The starting design is a helical minibinder of 83 residues, modelled against the bacterial protein CheW.

Target sequence: MNKNATNYQNPLQKSQRVKTLKFLIFKVGKLNLALSIERVKKVLHYTPVYSSGLNFLGVAHIGEQEITVIDLHRRLFHESQAILSGTKGYLILAQNTEGEFFGIWVGETPTLVDAPINQIRELPESYRRADTLEIASHVTVIKDKQDSLTVFILDADRLLSPVSV

Starting binder: KKEEIEEFKKVLSKLKKLLKKAKSIEEPYKVLPLIVLPWVEILDKIENDDDDDDEEEEEVEKLFEEMLDEYFKVFEKFKKKQQ

Folding the sequences together gives this model.
């Protein structure tokens, strides 16, 4: 008699396998931003960033490469880098869909989160013209017990491009 | 369904008032997630209803669009004051 009455008790792996995507989430000011993990190559501790002539873009030397680095706080809030005082921060090395590498400088530790695909919403294109909404393509709300976290999922192809409209 | 859209309108109205009281550029940034959250929630409710109505989704998107217009107006005022 061959029954499946073994000690194998691992139903969570199958029943919890929902359609999800993995994101790297990080804070910029009061905003929670994210990149799809497929865009992220590395998360590095602070690396010196040198000016490139634009006040929110700089250059970092990573290995033997020079990587354009975006100071999102400065791009979004148009003010000096208060996050540099008292913190070294992190550099998120990412790649856009055309294969161009870039870095994002953030002051707080990024974290990994899975989000269900059916909880990821596209932002209306007609209002992706300024600030956070210009560089975000989607949004998701992550619920943790009694809290809701609104996360703007960045469009990797708009972080290096000039403002289109 | 119609009741949920009316609640959405009430939430947006309160957020518009909050935006108009903003005294610094950081206050509009606080409101943006508060605008987006109820928009996500109402769309989730509409899509989970088997009577999914494109007319309801269009009204919600129009209301959201109008709220974003208000957000950008307030935000731009503060950007100009900082220049």
């Amino acid at each position: 008699m061959n029954k499946n009455a073994t000690n194998y008790q691992n139903p969570l792996q199958k029943s919890q396998r929902v359609k999800t995507l993995k994101f790297l989430i990080f804070k910029v000011g009061k905003l929670n931003l994210a990149l799809s993990i497929e865009r992220v190559k590395k998360v590095l501790h602070y690396t010196p960033v040198y000016s490139s002539g634009l006040n929110f873009l700089g250059v970092a030397h990573i290995g033997e490469q020079e990587i354009t680095v975006i100071d999102l706080h400065r791009r979004l809030f148009h003010e000096s880098q208060a996050i540099l005082s008292g913190t070294k921060g992190y550099l998120i090395l990412a790649q856009n869909t055309e294969g161009e590498f870039f870095g994002i400088w953030v002051g707080e530790t990024p974290t990994l989160v899975d989000a269900p695909i059916n909880q990821i919403r596209e932002l209306p294109e007609s209002y992706r013209r300024a600030d956070t909404l210009e560089i975000a393509s989607h949004v998701t709300v992550i619920k943790d017990k009694q809290d809701s976290l609104t996360v703007f999922i960045l469009d990797a192809d708009r972080l290096l491009s000039p403002v289109s409209v | 369904k119609k009741e949920e859209i009316e609640e959405f309108k009430k939430v947006l109205s309160k957020l518009k008032k909050l935006l108009k009281k903003a005294k610094s550029i950081e206050e509009p940034y606080k409101v943006l997630p508060l605008i987006v959250l109820p928009w996500v929630e109402i769309l989730d409710k509409i899509e989970n209803d088997d009577d999914d109505d494109d007319e309801e989704e269009e009204e919600v998107e129009k209301l959201f669009e109008e709220m974003l217009d208000e957000y950008f107006k307030v935000f731009e005022k503060f950007k100009k004051k900082q220049q």

The binder's second helix runs across a largely hydrophobic surface, from the target's L31, L76 and F77, over F152 and V141, to R121. Its third helix lies along the target's P124 to L133 stretch. All structures and outcomes here are computed, and none has been tested experimentally. Each candidate is compared with the template, meaning the best design so far.

## Candidate 1

Applied to the template, V36S, D44N and E61N strongly disfavor predicted binding. The variant has no reliable pose, so only the old contacts offer clues. V36 sat against the target's V139, T150 and F152, D44 formed a salt bridge with its R121, and E61 only grazed its P124. A small polar serine seems a poor match for that greasy patch, but the effects can't be separated.

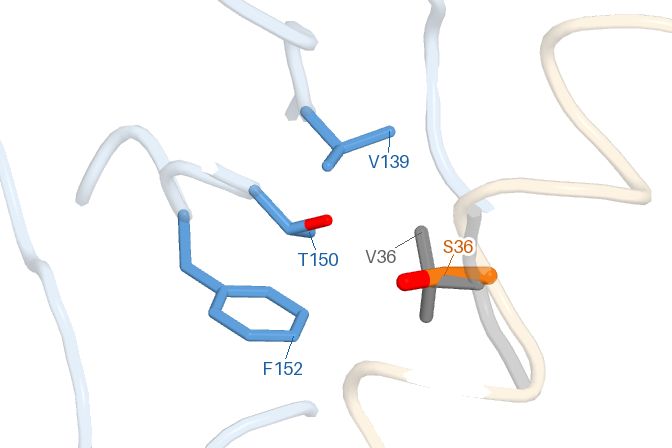
V36S overlaid on the earlier pose near V139, T150 and F152, with the old side chain gray, the new one orange and target residues blue. These views use one predicted model apiece and draw its polar contacts as dashes; some don't hold up in repeat predictions, and the text doesn't count them.

## Candidate 2

What E41M, E65R and F75Q do to predicted binding is reduce it sharply. Again the model can't place the binder with confidence. E65 had hydrogen-bonded to the target's S126 and leaned on its Y127, F75 had rested on its D131, and E41 had hardly reached its K143. Which change matters is unclear.

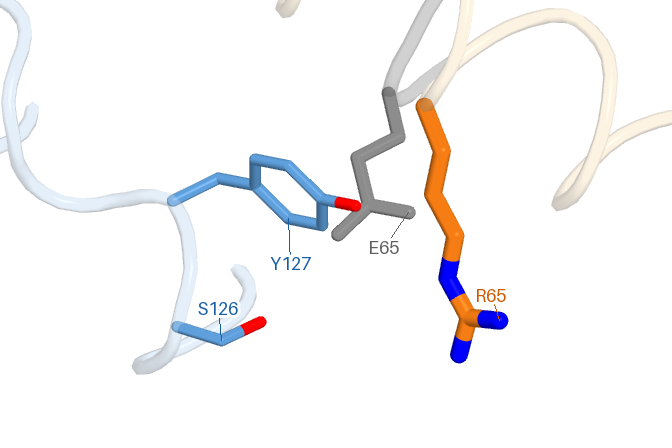
E65R beside the target's S126 and Y127.

## Candidate 3

For binding to the target, L37Q is predicted to be beneficial. Leucine, on the second helix, lay against the target's V141 and S148. Glutamine keeps the V141 contact and hydrogen-bonds to the target's T150, so its amide probably suits this partly polar strand surface. L37Q joins the template.

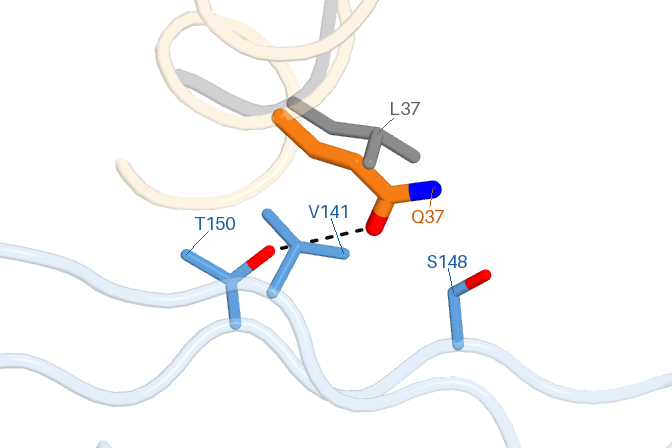
L37Q with the target's V141, S148 and T150.

## Candidate 4

With Y29F, F64W and F75H included, the binder is expected to underperform the template badly. Position 29 loses its hydrogen bond to the target's L76 backbone, and position 64 trades the target's P124 for Y127. H75 only skims the target where F75 sat on its T132, and the binder's Q37 loses its hydrogen bond to T150. Any of these could contribute.

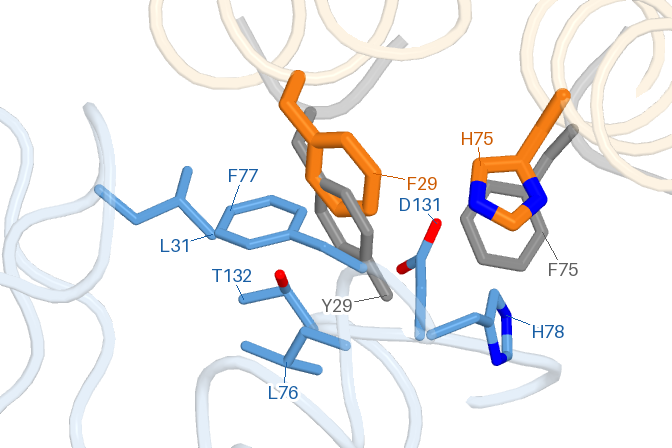
Y29F and F75H among the target's L31, L76, F77, H78, D131 and T132.

## Candidate 5

Introduce L32M and what you get is a steep decline in predicted binding. Leucine nestled among the target's Y127, L133 and F152, while methionine keeps Y127 and F152 but not L133. Both are hydrophobic, so the site may prefer a branched shape to a longer, more flexible chain.

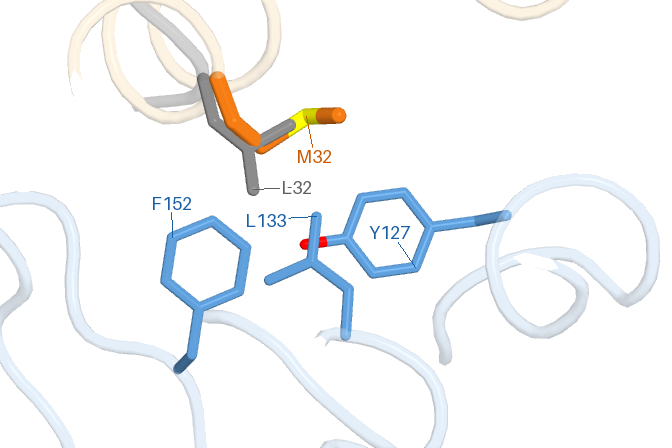
L32M near the target's Y127, L133 and F152.

## Candidate 6

Together, E26S, P33S and Q82M heavily disfavor binding in the model. P33 fitted against the target's L31, T150 and F152, and serine retains only T150. The other substitutions give up contacts with the target's F77 and H78, respectively. The combined loss of packing is the likely cause.

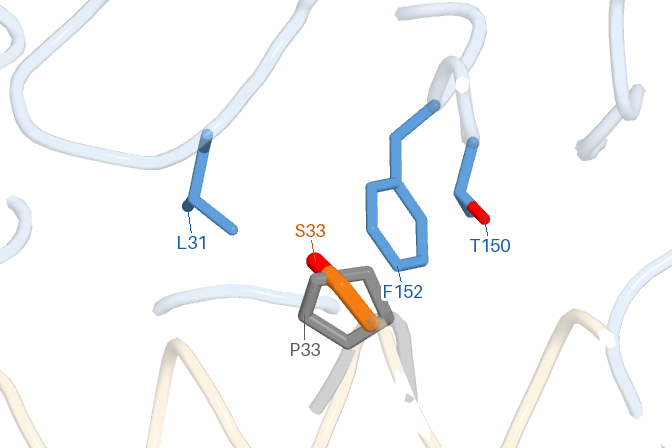
P33S with the target's L31, T150 and F152.

## Candidate 7

The predicted effect of Y29L, P33Q and E76Y is to reduce binding greatly. L29 keeps the target's F77 but loses L31 and the hydrogen bond to L76. Q33 gains a hydrogen bond to the target's K30 backbone while leaving T150, and the binder's new Y76 just brushes the target's R129 and A130. The gains apparently don't cover the losses.

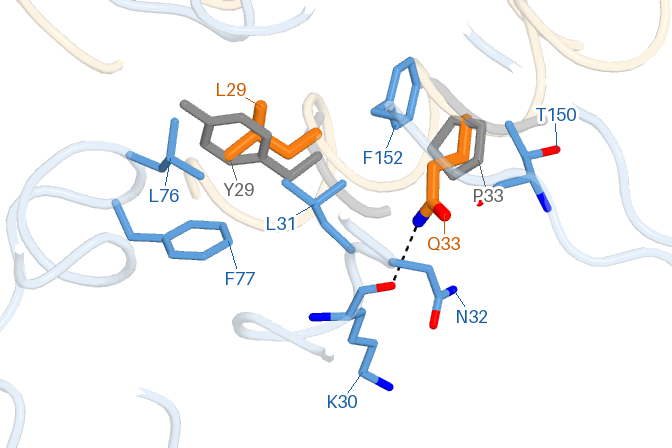
Y29L and P33Q near the target's K30, L31, L76, F77, T150 and F152.

## Candidate 8

On its own, F64W is predicted to be highly detrimental. Phenylalanine, on the third helix, lay on the target's P124, whereas tryptophan moves to its Y127. The binder's P33 also loses touch with the target's F152, suggesting that the larger ring disturbs the fit elsewhere. This alone could account for candidate 4.

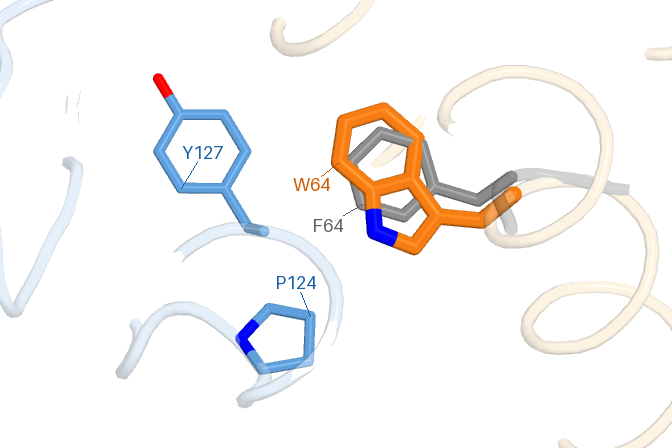
F64W beside the target's P124 and Y127.

## Candidate 9

As long as E47M is included, the binder is predicted to underperform the template. Glutamate formed a salt bridge with the target's R121, which neutral methionine scarcely reaches. The charge pair therefore seems useful.

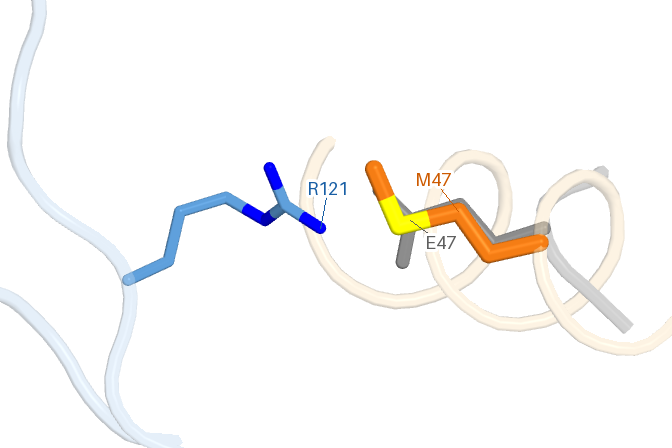
E47M next to the target's R121.

## Candidate 10

Introduce D44N, D69K and F72A and you get an improvement in predicted binding. N44 replaces a salt bridge to the target's R121 with a hydrogen bond. K69 gives up a salt bridge to the target's R129, and A72 drops phenylalanine's contacts with its A130 and T132.

These losses don't explain the gain, and no substitution can be credited individually. D44N is tolerated here, though, which makes V36S the likelier problem in candidate 1. All three enter the template.

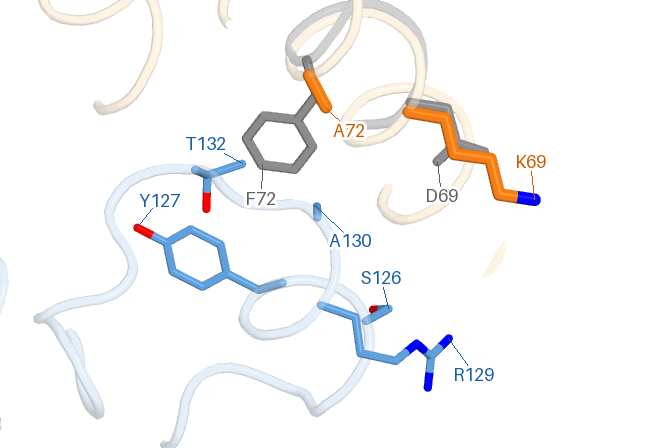
F72A and D69K near the target's S126, Y127, R129, A130 and T132.

## Candidate 11

Applied to this template, F75H favors predicted binding. Phenylalanine made only glancing contact with the target's D131 and T132. Histidine settles against both and hydrogen-bonds to the D131 backbone, so a polar ring appears to suit this loop. It made no such bond in candidate 4, where the surrounding binder residues differed. F75H is carried forward.

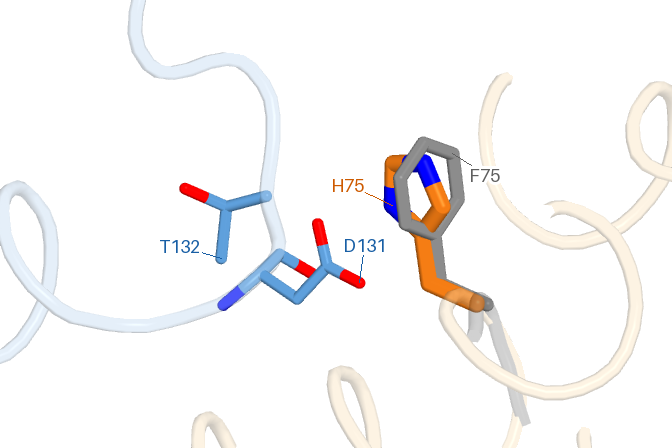
F75H with the target's D131 and T132.

## Candidate 12

What Y29F alone does to modelled binding is reduce it. The ring still sits against the target's L31, L76 and F77, but without the hydroxyl it can't hydrogen-bond to the L76 backbone. That bond is the most plausible reason tyrosine does better.

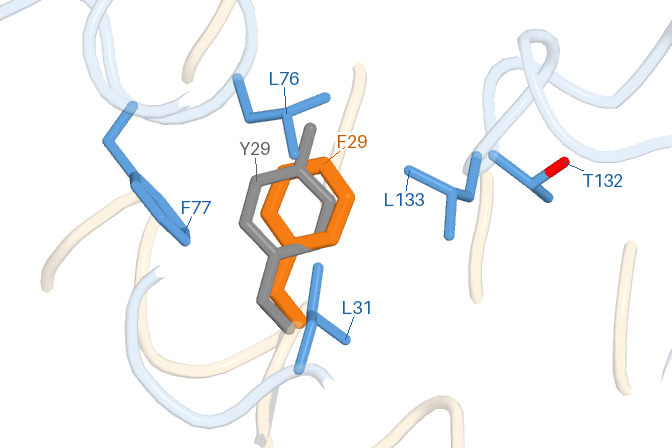
Y29F among the target's L31, L76, F77, T132 and L133.

## Candidate 13

For predicted binding, E41L is neutral. Glutamate hovered at the edge of the target's V141, K143 and S148, and leucine makes firmer contact with V141. Extra packing at this rim seems to add little, and the template keeps E41.

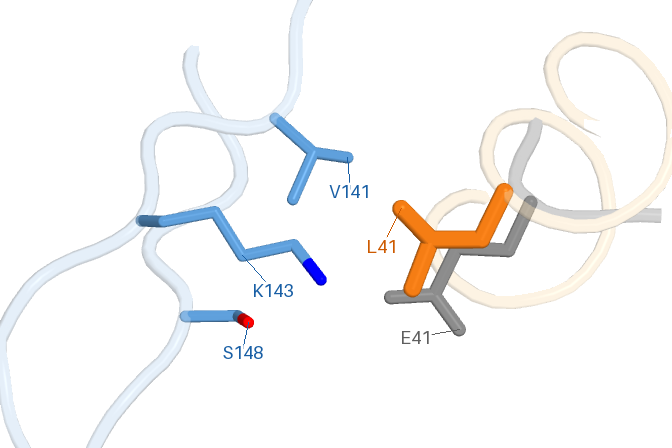
E41L near the target's V141, K143 and S148.

## Candidate 14

With Y29F, V36N and F64W in place, the binder is expected to fall far short of the template. No dependable pose emerges. V36N puts an amide where valine met the target's V139 and F152, which looks unfavorable. However, the other two substitutions each lowered predicted binding alone, so its share is unknown.

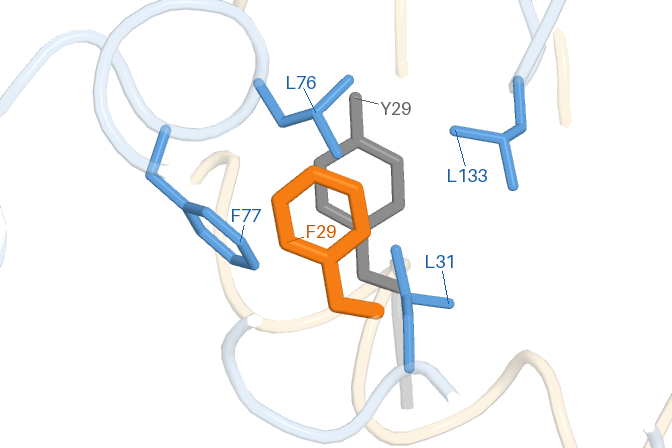
Y29F overlaid on the earlier pose near the target's L31, L76, F77 and L133.

## Candidate 15

Introduce E65A and there is essentially no shift in predicted binding. Glutamate rested on the target's S126, which alanine hardly reaches. That contact looks dispensable, although this doesn't show that candidate 2's bulky, positive arginine would be tolerated. The template keeps E65.

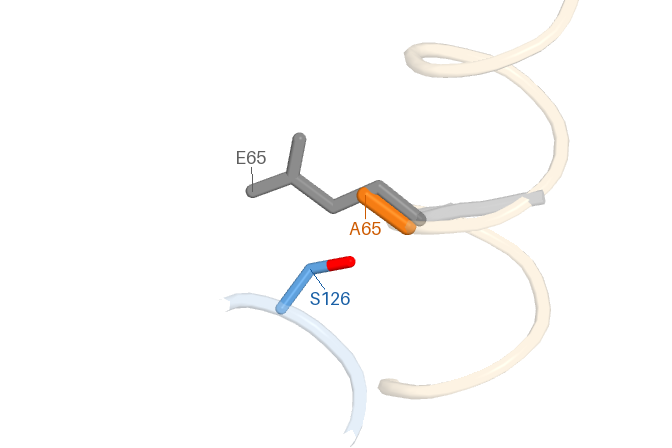
E65A beside the target's S126.

## Candidate 16

Applied to the current template, L32M strongly disfavors predicted binding. Methionine keeps the target's Y127 and F152 and adds T132, but the binder's H75 loses its packing on T132, and its A72 loses D131. Leucine no longer touches the target's L133 in this template, so losing that contact can't explain both L32M results. Poor shape fit is a more consistent inference.

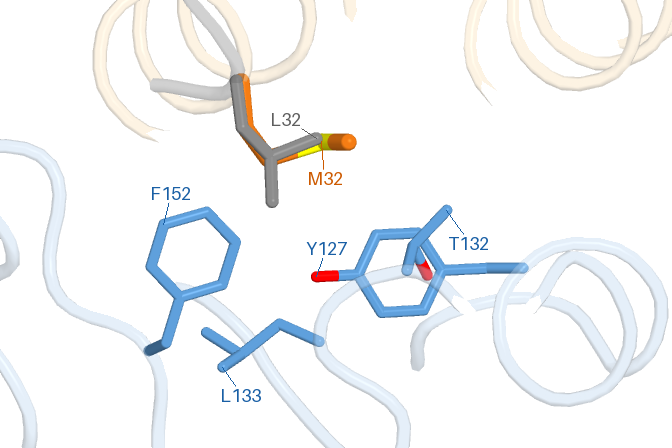
L32M with the target's Y127, T132, L133 and F152.

## What this target wants

The best design is candidate 11, carrying L37Q, D44N, D69K, F72A and F75H. It is predicted to bind far better than the start, with a confidently modelled interface.

Final binder: KKEEIEEFKKVLSKLKKLLKKAKSIEEPYKVLPLIVQPWVEILNKIENDDDDDDEEEEEVEKLFEEMLKEYAKVHEKFKKKQQ

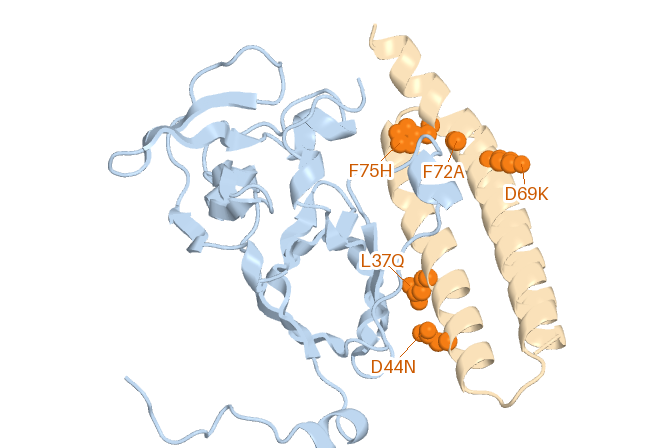
The final complex, with the target pale blue, the binder pale orange and side chains that differ from the start as orange spheres.

The predictions favor a closely fitted hydrophobic center. On the binder, that means leucine at 32 against the target's Y127 and F152, and phenylalanine at 64 on its P124. The binder's P33 and V36 also cover F152 and look worth keeping, though they were only changed alongside other positions. W39, V40 and L43 extend the packing toward the target's R121 but were never varied.

Around that center, the predictions favor well-placed polar groups: binder Y29 to the target's L76 backbone, Q37 to its T150, H75 to its D131 backbone, and E47 to its R121. Binder positions 41 and 65 tolerate leucine and alanine, respectively, and N44, K69 and A72 are favored as a set.

The changes they argue against are methionine at 32, tryptophan at 64, and removing the hydroxyl at 29 or the charge at 47. With less certainty, they also disfavor polar replacements at 33 and 36.